The target is the ribbon-helix-helix antitoxin of a toxin-antitoxin system from Corynebacterium durum.

Target sequence: MIYRDTVTRKELIDGIELLRSATMEESEESALLERLERGVSDPALSDYIVWSDMTATEIVRIVEAHQPIALS

Starting nanobody, numbered sequentially along the chain: QVQLVESGGGMVQPGGSLRLSCAASGFTFRFRIMAWVRRAPGKGPEWVSTISGRTGKTYYADSVKGRFTISRDNAKNTLYLQMNSLKPEDTALYYCARPSLSSRSRYDVTGGYWGQGTQVTVSS

A model of the two together, with the target as the first chain:
């Protein structure tokens, strides 16, 4: 397993969708959430995942706007 | 494994105060939204308050707004509820909750993890 310091747009979209599906074991869910949270500077990421009707793509657009440089 | 352990409940007269605590373990606390939920005798669960993980934004049910304060100490993995100006209708079993990542609102605490609760009784 190799984790990178950054999260690609595809990883973020796919990760958000997976977290919302509630199909993972607790340890896997926690590891995925941690990877996304560490790769996204916007502190509201989990708020958007849990408290919004936004699609994963819409969430990514919001978090990208929070950063000076878009996620790759 | 996820564990949530509430404490600080008790009996208090109307107008009194109590501070509830919830010790959390088994997950990265600072990344998770946390909530307090209460269950009054003969009633279903009622959402009380929610606090964001990293942003620390707080939200309250109208019935407790201005009287209750949710807070967290991410260094101690602890969630708090300061309850002031208590009323008899606040009598309930109070639960610490970690909402599911699949929920879609601050009110939705179903499907998450709950502690066993701590009893708060407000009576004259």
């Amino acid at each position: 397993m190799i984790y990178r310091d950054t999260v690609t747009r595809k990883e973020l979209i796919d990760g958000i969708e997976l977290l919302r599906s509630a199909t993972m074991e607790e340890s896997e869910e926690s590891a995925l959430l941690e990877r996304l949270e560490r790769g996204v500077s916007d502190p509201a990421l989990s708020d958007y995942i849990v408290w919004s009707d936004m699609t994963a793509t819409e969430i990514v657009r919001i978090v990208e706007a929070h950063q000076p440089i878009a996620l790759s | 494994q996820v564990q949530l352990v509430e404490s600080g409940g008790g009996m208090v007269q109307p107008g009194g105060s109590l501070r509830l605590s919830c010790a959390a373990s088994g997950f990265t606390f600072r990344f998770r939204i946390m909530a307090w939920v209460r269950r009054a005798p003969g009633k279903g669960p009622e959402w009380v308050s929610t606090i964001s993980g990293r942003t620390g934004k707080t939200y309250y049910a109208d019935s407790v707004k201005g009287r209750f304060t949710i807070s967290r100490d991410n260094a101690k993995n602890t969630l708090y509820l300061q309850m002031n100006s208590l009323k008899p209708e606040d009598t309930a079993l109070y639960y610490c909750a970690r909402p599911s990542l699949s929920s879609r609102s601050r009110y939705d605490v179903t499907g998450g993890y709950w502690g066993q609760g701590t009893q708060v009784t407000v009576s004259s």

All structures and binding outcomes here are computer predictions, not measurements.

Q: What does T55S+K57R do in the binder's CDR2 loop?

A: The candidate ranks better than the start and becomes the running best. S55 keeps threonine's contacts with target P43, A44 and D47 and adds a backbone hydrogen bond to P43. R57 grazes target D47, where lysine had no steady partner, and binder I33 gains contact with target S46. Neither swap can be credited alone.

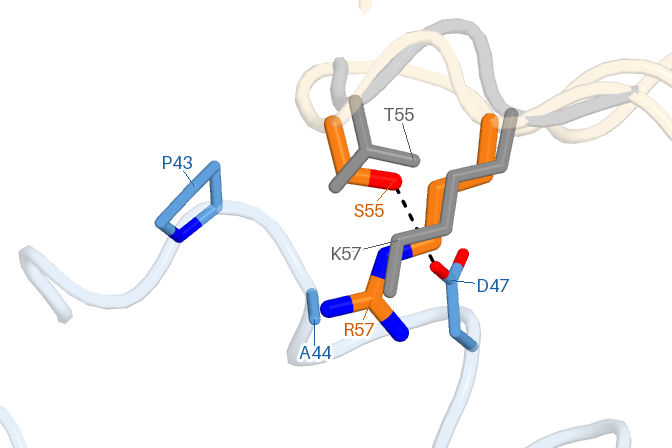
T55S+K57R beside target P43, A44 and D47, with old side chains gray, new ones orange and target residues blue. Only one of the repeated predictions is pictured each time, with dashes for its possible hydrogen bonds; the text counts only contacts that most of the models share.

Q: How does S52D fare in the same loop?

A: It ranks worse than the running best. Serine hydrogen-bonds to target D47 and rests against W51. Aspartate loses both interactions and puts a negative charge beside D47, so repulsion is a likely cause.

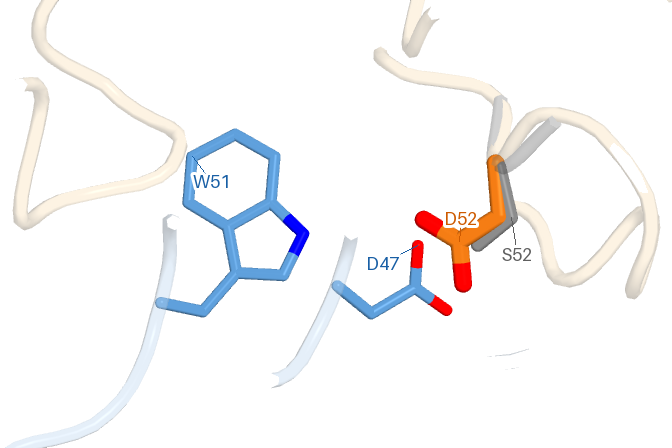
S52D with target D47 and W51.

Q: What about T28N in CDR1?

A: This swap is predicted to be harmless, but brings no gain and is not kept. Threonine hydrogen-bonds to target E34, which asparagine only brushes, suggesting that the bond matters little.

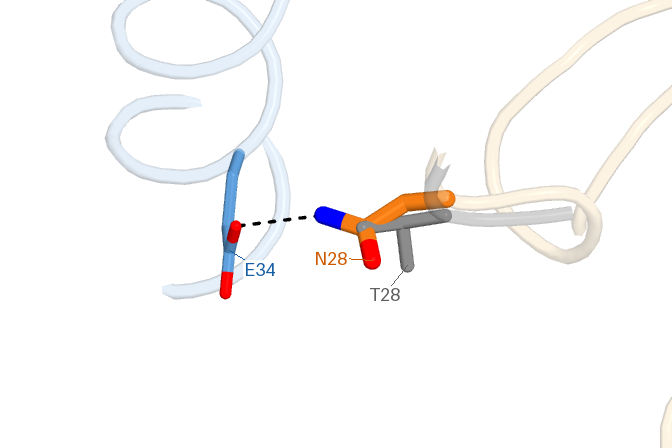
T28N beside target E34.

Q: What happens with S105I in CDR3?

A: The candidate ranks worse. A backbone hydrogen bond to target V50 gives way to a glancing contact with W51, and binder R32 loses its salt bridge to target E29. The branched isoleucine may disturb how the loop lies against the target.

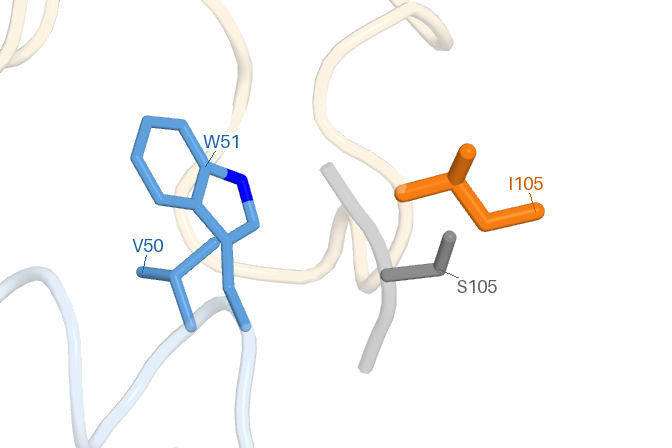
S105I with target V50 and W51.

Q: What does R32L do in CDR1?

A: It ranks far worse. Arginine forms a salt bridge with target E29 and lies against L33. Leucine cannot pair with that acid, which may contribute, but this candidate has no reliable modelled placement from which to read new contacts.

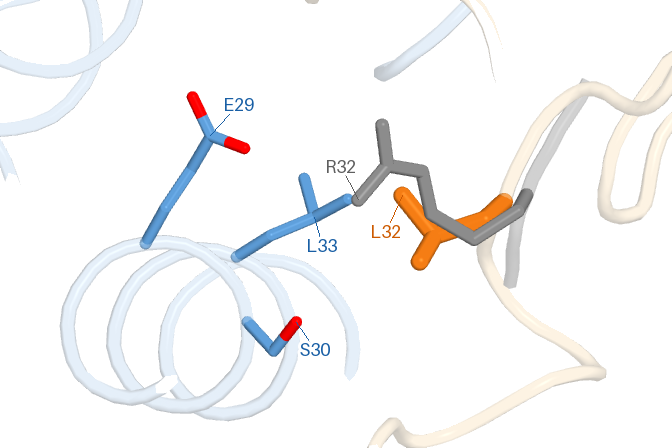
R32L with target E29, S30 and L33.

Q: And an aromatic ring there, R32F?

A: The swap is predicted to be harmful. Phenylalanine keeps contact with target L33 and adds S30, but gives up the salt bridge to E29. Packing apparently cannot replace the charge pair.

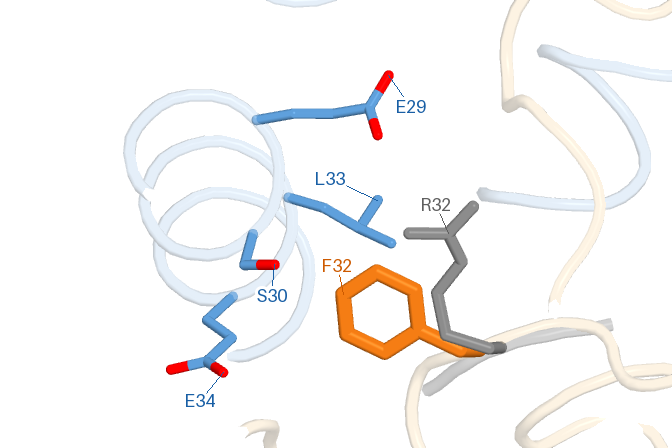
R32F among target E29, S30, L33 and E34.

Q: How does R104N affect CDR3?

A: The ranking is about level, and the running best stays. Arginine lies against the similarly charged target R20 and hydrogen-bonds to the backbone of target V50 and S52. Asparagine has no lasting contact, so relief from repulsion may offset the lost bonds.

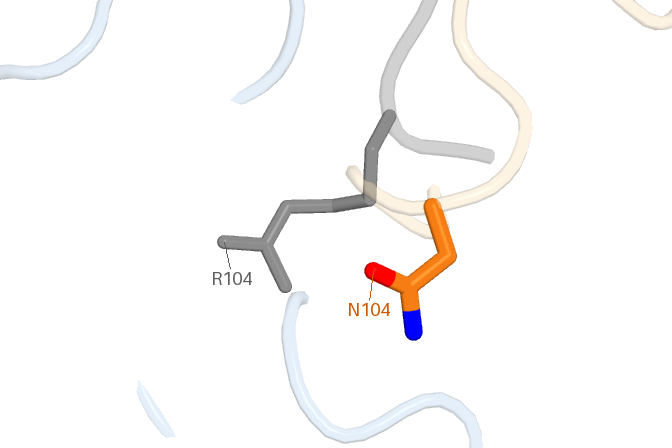
R104N, with the old binder laid onto the new pose and no target residue near enough to draw.

Q: What if R104D reverses the charge?

A: This candidate ranks worse. Aspartate could in principle attract target R20, yet it finds no steady partner and loses arginine's bonds. The contacts change just as with asparagine, so they do not explain the difference.

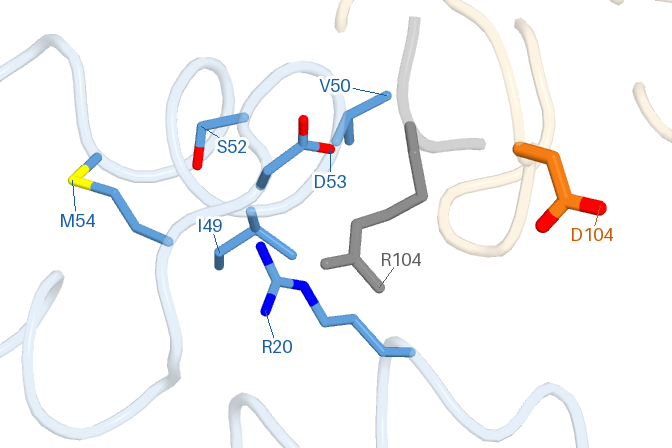
R104D with target R20, V50, S52 and D53.

Q: What comes of trimming a CDR1 side chain with R32A?

A: It is predicted to be harmful. Alanine holds neither target E29 nor L33, and new contacts from binder R98 and L101 do not compensate. Leucine, phenylalanine and alanine all fall short here, pointing to a need for arginine's charge and reach.

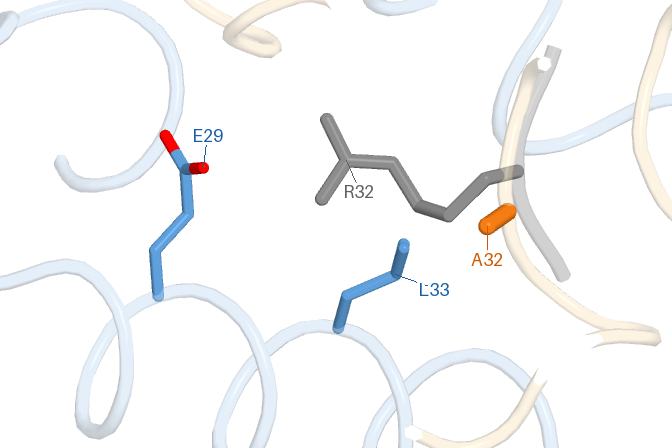
R32A with target E29 and L33.

Q: How about the neighboring swap, I33P?

A: It ranks better and joins the running best. Proline touches the same target residues as isoleucine: S46, V50 and W51. Around it, some contacts disappear, but binder F31 gains packing with target L33 and a backbone hydrogen bond to S46, while binder R57 meets target W51. Proline's rigid ring may hold CDR1 in a shape that fits better.

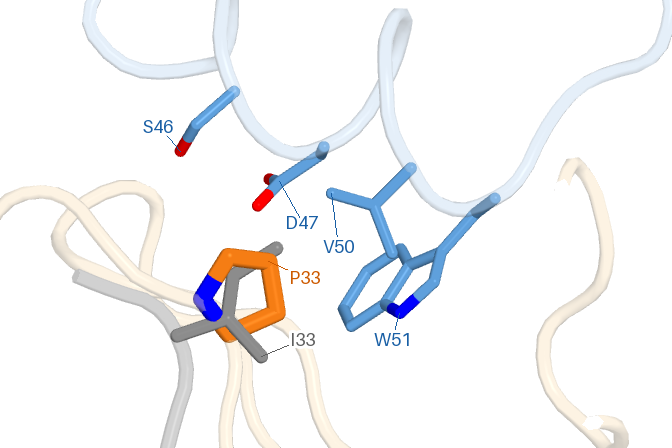
I33P with target S46, D47, V50 and W51.

Q: What does S103Y do in CDR3?

A: The candidate ranks far worse. Serine hydrogen-bonds to the backbone of target V50, which tyrosine merely skims. Binder P33 also loses target V50, and binder S52 and R57 lose target W51, suggesting that the large ring pries this hydrophobic patch away.

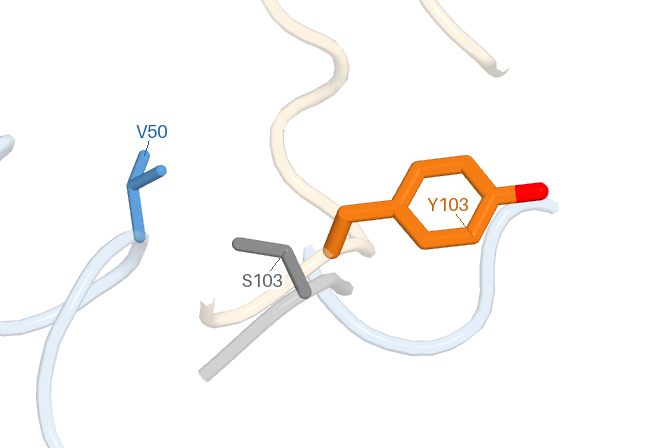
S103Y beside target V50.

Q: How does P33Y compare in CDR1?

A: It ranks worse. Tyrosine retains proline's partners and adds hydrogen bonds to target D47 and W51. However, binder F31 loses the contacts with target L33 and S46 that arrived with proline. Loop shape may count for more than extra local bonds.

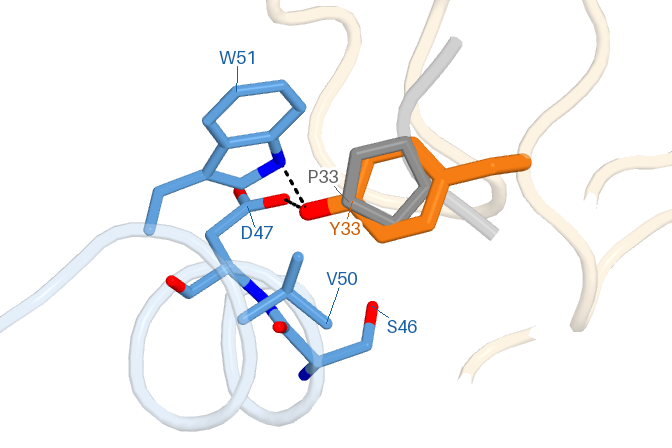
P33Y with target S46, D47, V50 and W51.

Q: What is the effect of L101F in CDR3?

A: This swap is predicted to be helpful and is carried forward. Leucine sits against target L19, E29 and I49. Phenylalanine keeps these and also reaches L33 and V50, while binder R32 regains target L33. The larger ring probably fills this mostly hydrophobic site more completely.

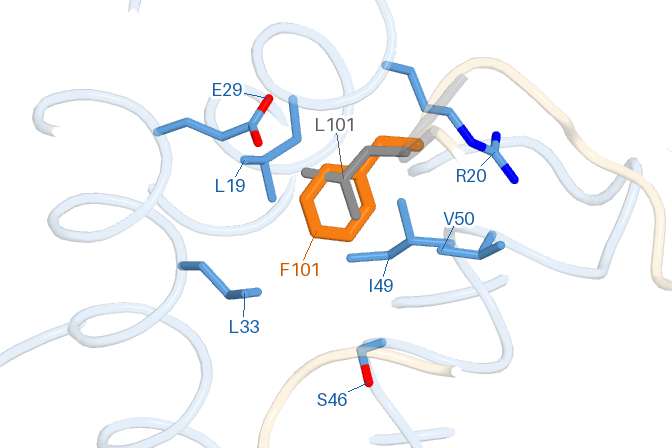
L101F among target L19, E29, L33, I49 and V50.

Q: What about F27H in CDR1?

A: It ranks worse than the running best. Phenylalanine lightly touches target E26 and S30, whereas histidine settles against E26. Binder R57 loses target W51, but the local contacts offer no clear explanation.

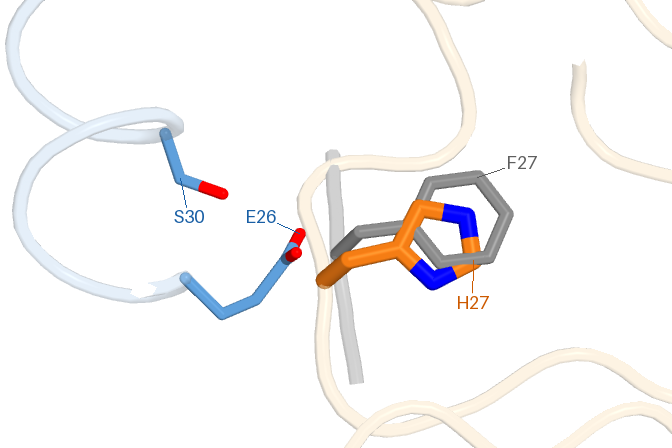
F27H with target E26 and S30.

Q: What happens when P33W+S105M changes CDR1 and CDR3 together?

A: The pair is predicted to be very harmful. Tryptophan adds target L33 to proline's partners, but binder F31 loses its hold on target L33 and S46. Methionine gives up serine's backbone hydrogen bonds to target V50 and W51. Added bulk could distort either loop, and the blame cannot be divided.

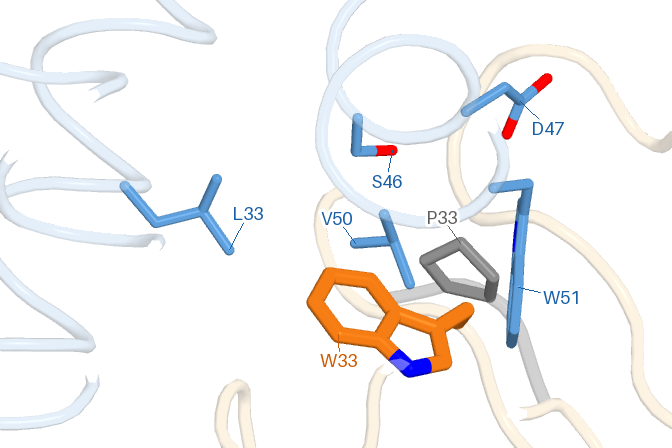
P33W with target L33, S46, V50 and W51.

Q: How does R30I+R104K fare in those same loops?

A: It ranks far worse. Isoleucine removes a positive charge near target R38 but makes no stable contact. Lysine stays near target R20 and keeps the backbone bond to V50, yet loses the salt bridge to D53 and hydrogen bond to M54 that arginine now makes. Those losses may matter, though neither swap is tested alone.

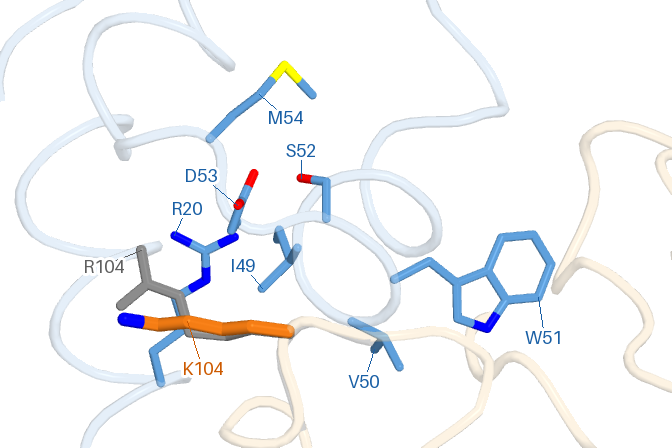
R104K with target R20, V50, D53 and M54.

Q: And S55A+S105W, in CDR2 and CDR3?

A: This candidate ranks worse. Alanine keeps target A44 but loses P43 and, lacking a hydroxyl, the hydrogen bond to D47. Tryptophan trades the backbone bonds to target V50 and W51 for faint contacts. Either swap could be responsible, although every larger residue tried at binder position 105 loses its backbone bonding.

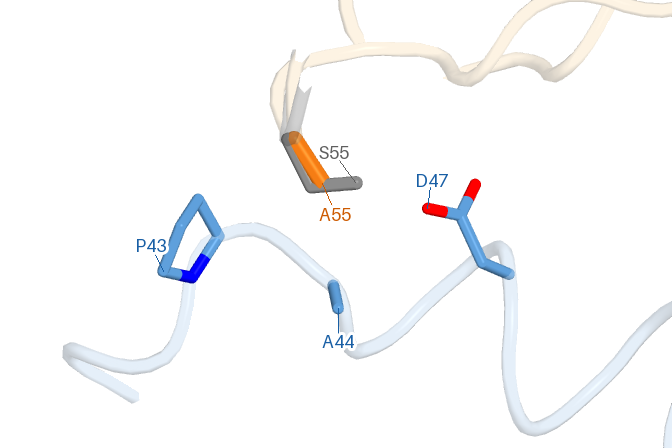
S55A with target P43, A44 and D47.

Q: What does Y59G do in CDR2?

A: The swap is predicted to be harmful. Tyrosine lies against target W51, and glycine has no side chain to take its place. No other contact changes, which suggests that this aromatic packing is useful.

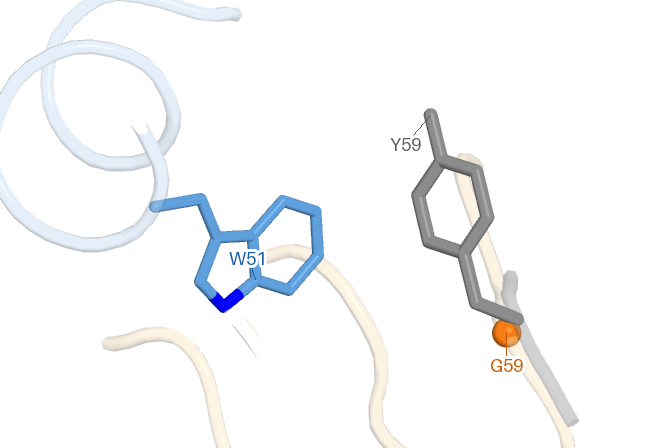
Y59G beside target W51.

Q: What about R104L in CDR3?

A: It ranks worse. Leucine keeps the contact with target R20, now without repulsion, and the backbone bond to V50, but loses the bonds to D53 and M54. Since asparagine is tolerated in an earlier design, arginine may not be essential. Its newer bonds may matter here, or a hydrophobic residue may suit this charged spot poorly.

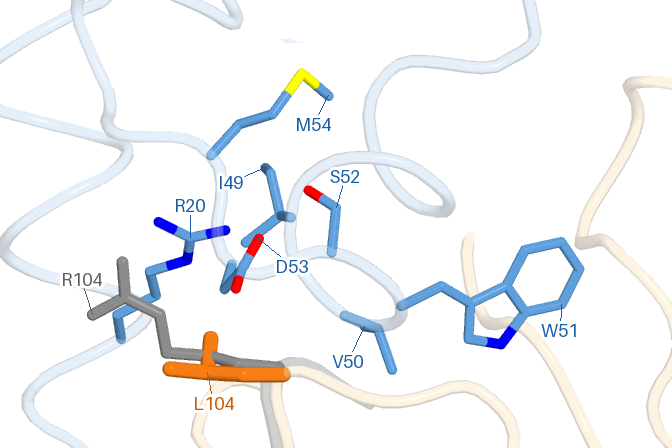
R104L with target R20, V50, D53 and M54.

The best design overall carries I33P+T55S+K57R+L101F. It ranks far better than the start, and its interface is predicted with confidence.

Final sequence: QVQLVESGGGMVQPGGSLRLSCAASGFTFRFRPMAWVRRAPGKGPEWVSTISGRSGRTYYADSVKGRFTISRDNAKNTLYLQMNSLKPEDTALYYCARPSFSSRSRYDVTGGYWGQGTQVTVSS

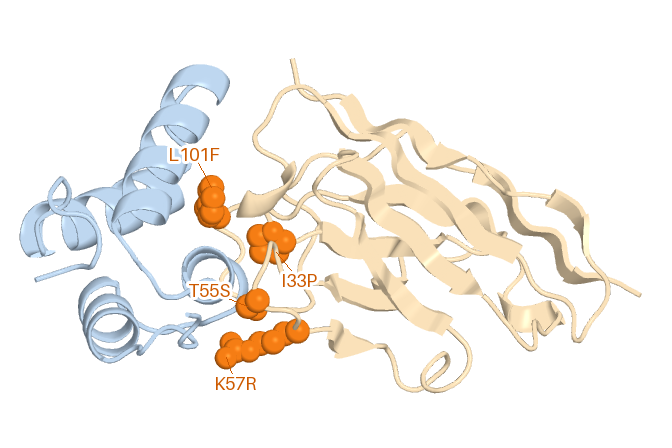
The final complex, with the target pale blue, the binder pale orange and the side chains changed by I33P+T55S+K57R+L101F as orange spheres.

The predictions favor a binder that covers the target's hydrophobic residues and pairs with the acids around them. Binder position 101 prefers phenylalanine against target L19, L33, I49 and V50, and position 33 prefers a compact proline. Target W51 is surrounded by binder residues including P33, S52, R57 and the aromatic Y59. Arginine suits binder position 32, facing target E29, and less strictly position 104, facing target D53.

They also favor small serines at binder positions 52 and 55, near target D47, and at 103 and 105, where CDR3 runs along the target's backbone. The changes to avoid are bulk at those CDR3 serines, a large ring at position 33, an acid beside target D47, and removal of binder R32 or Y59.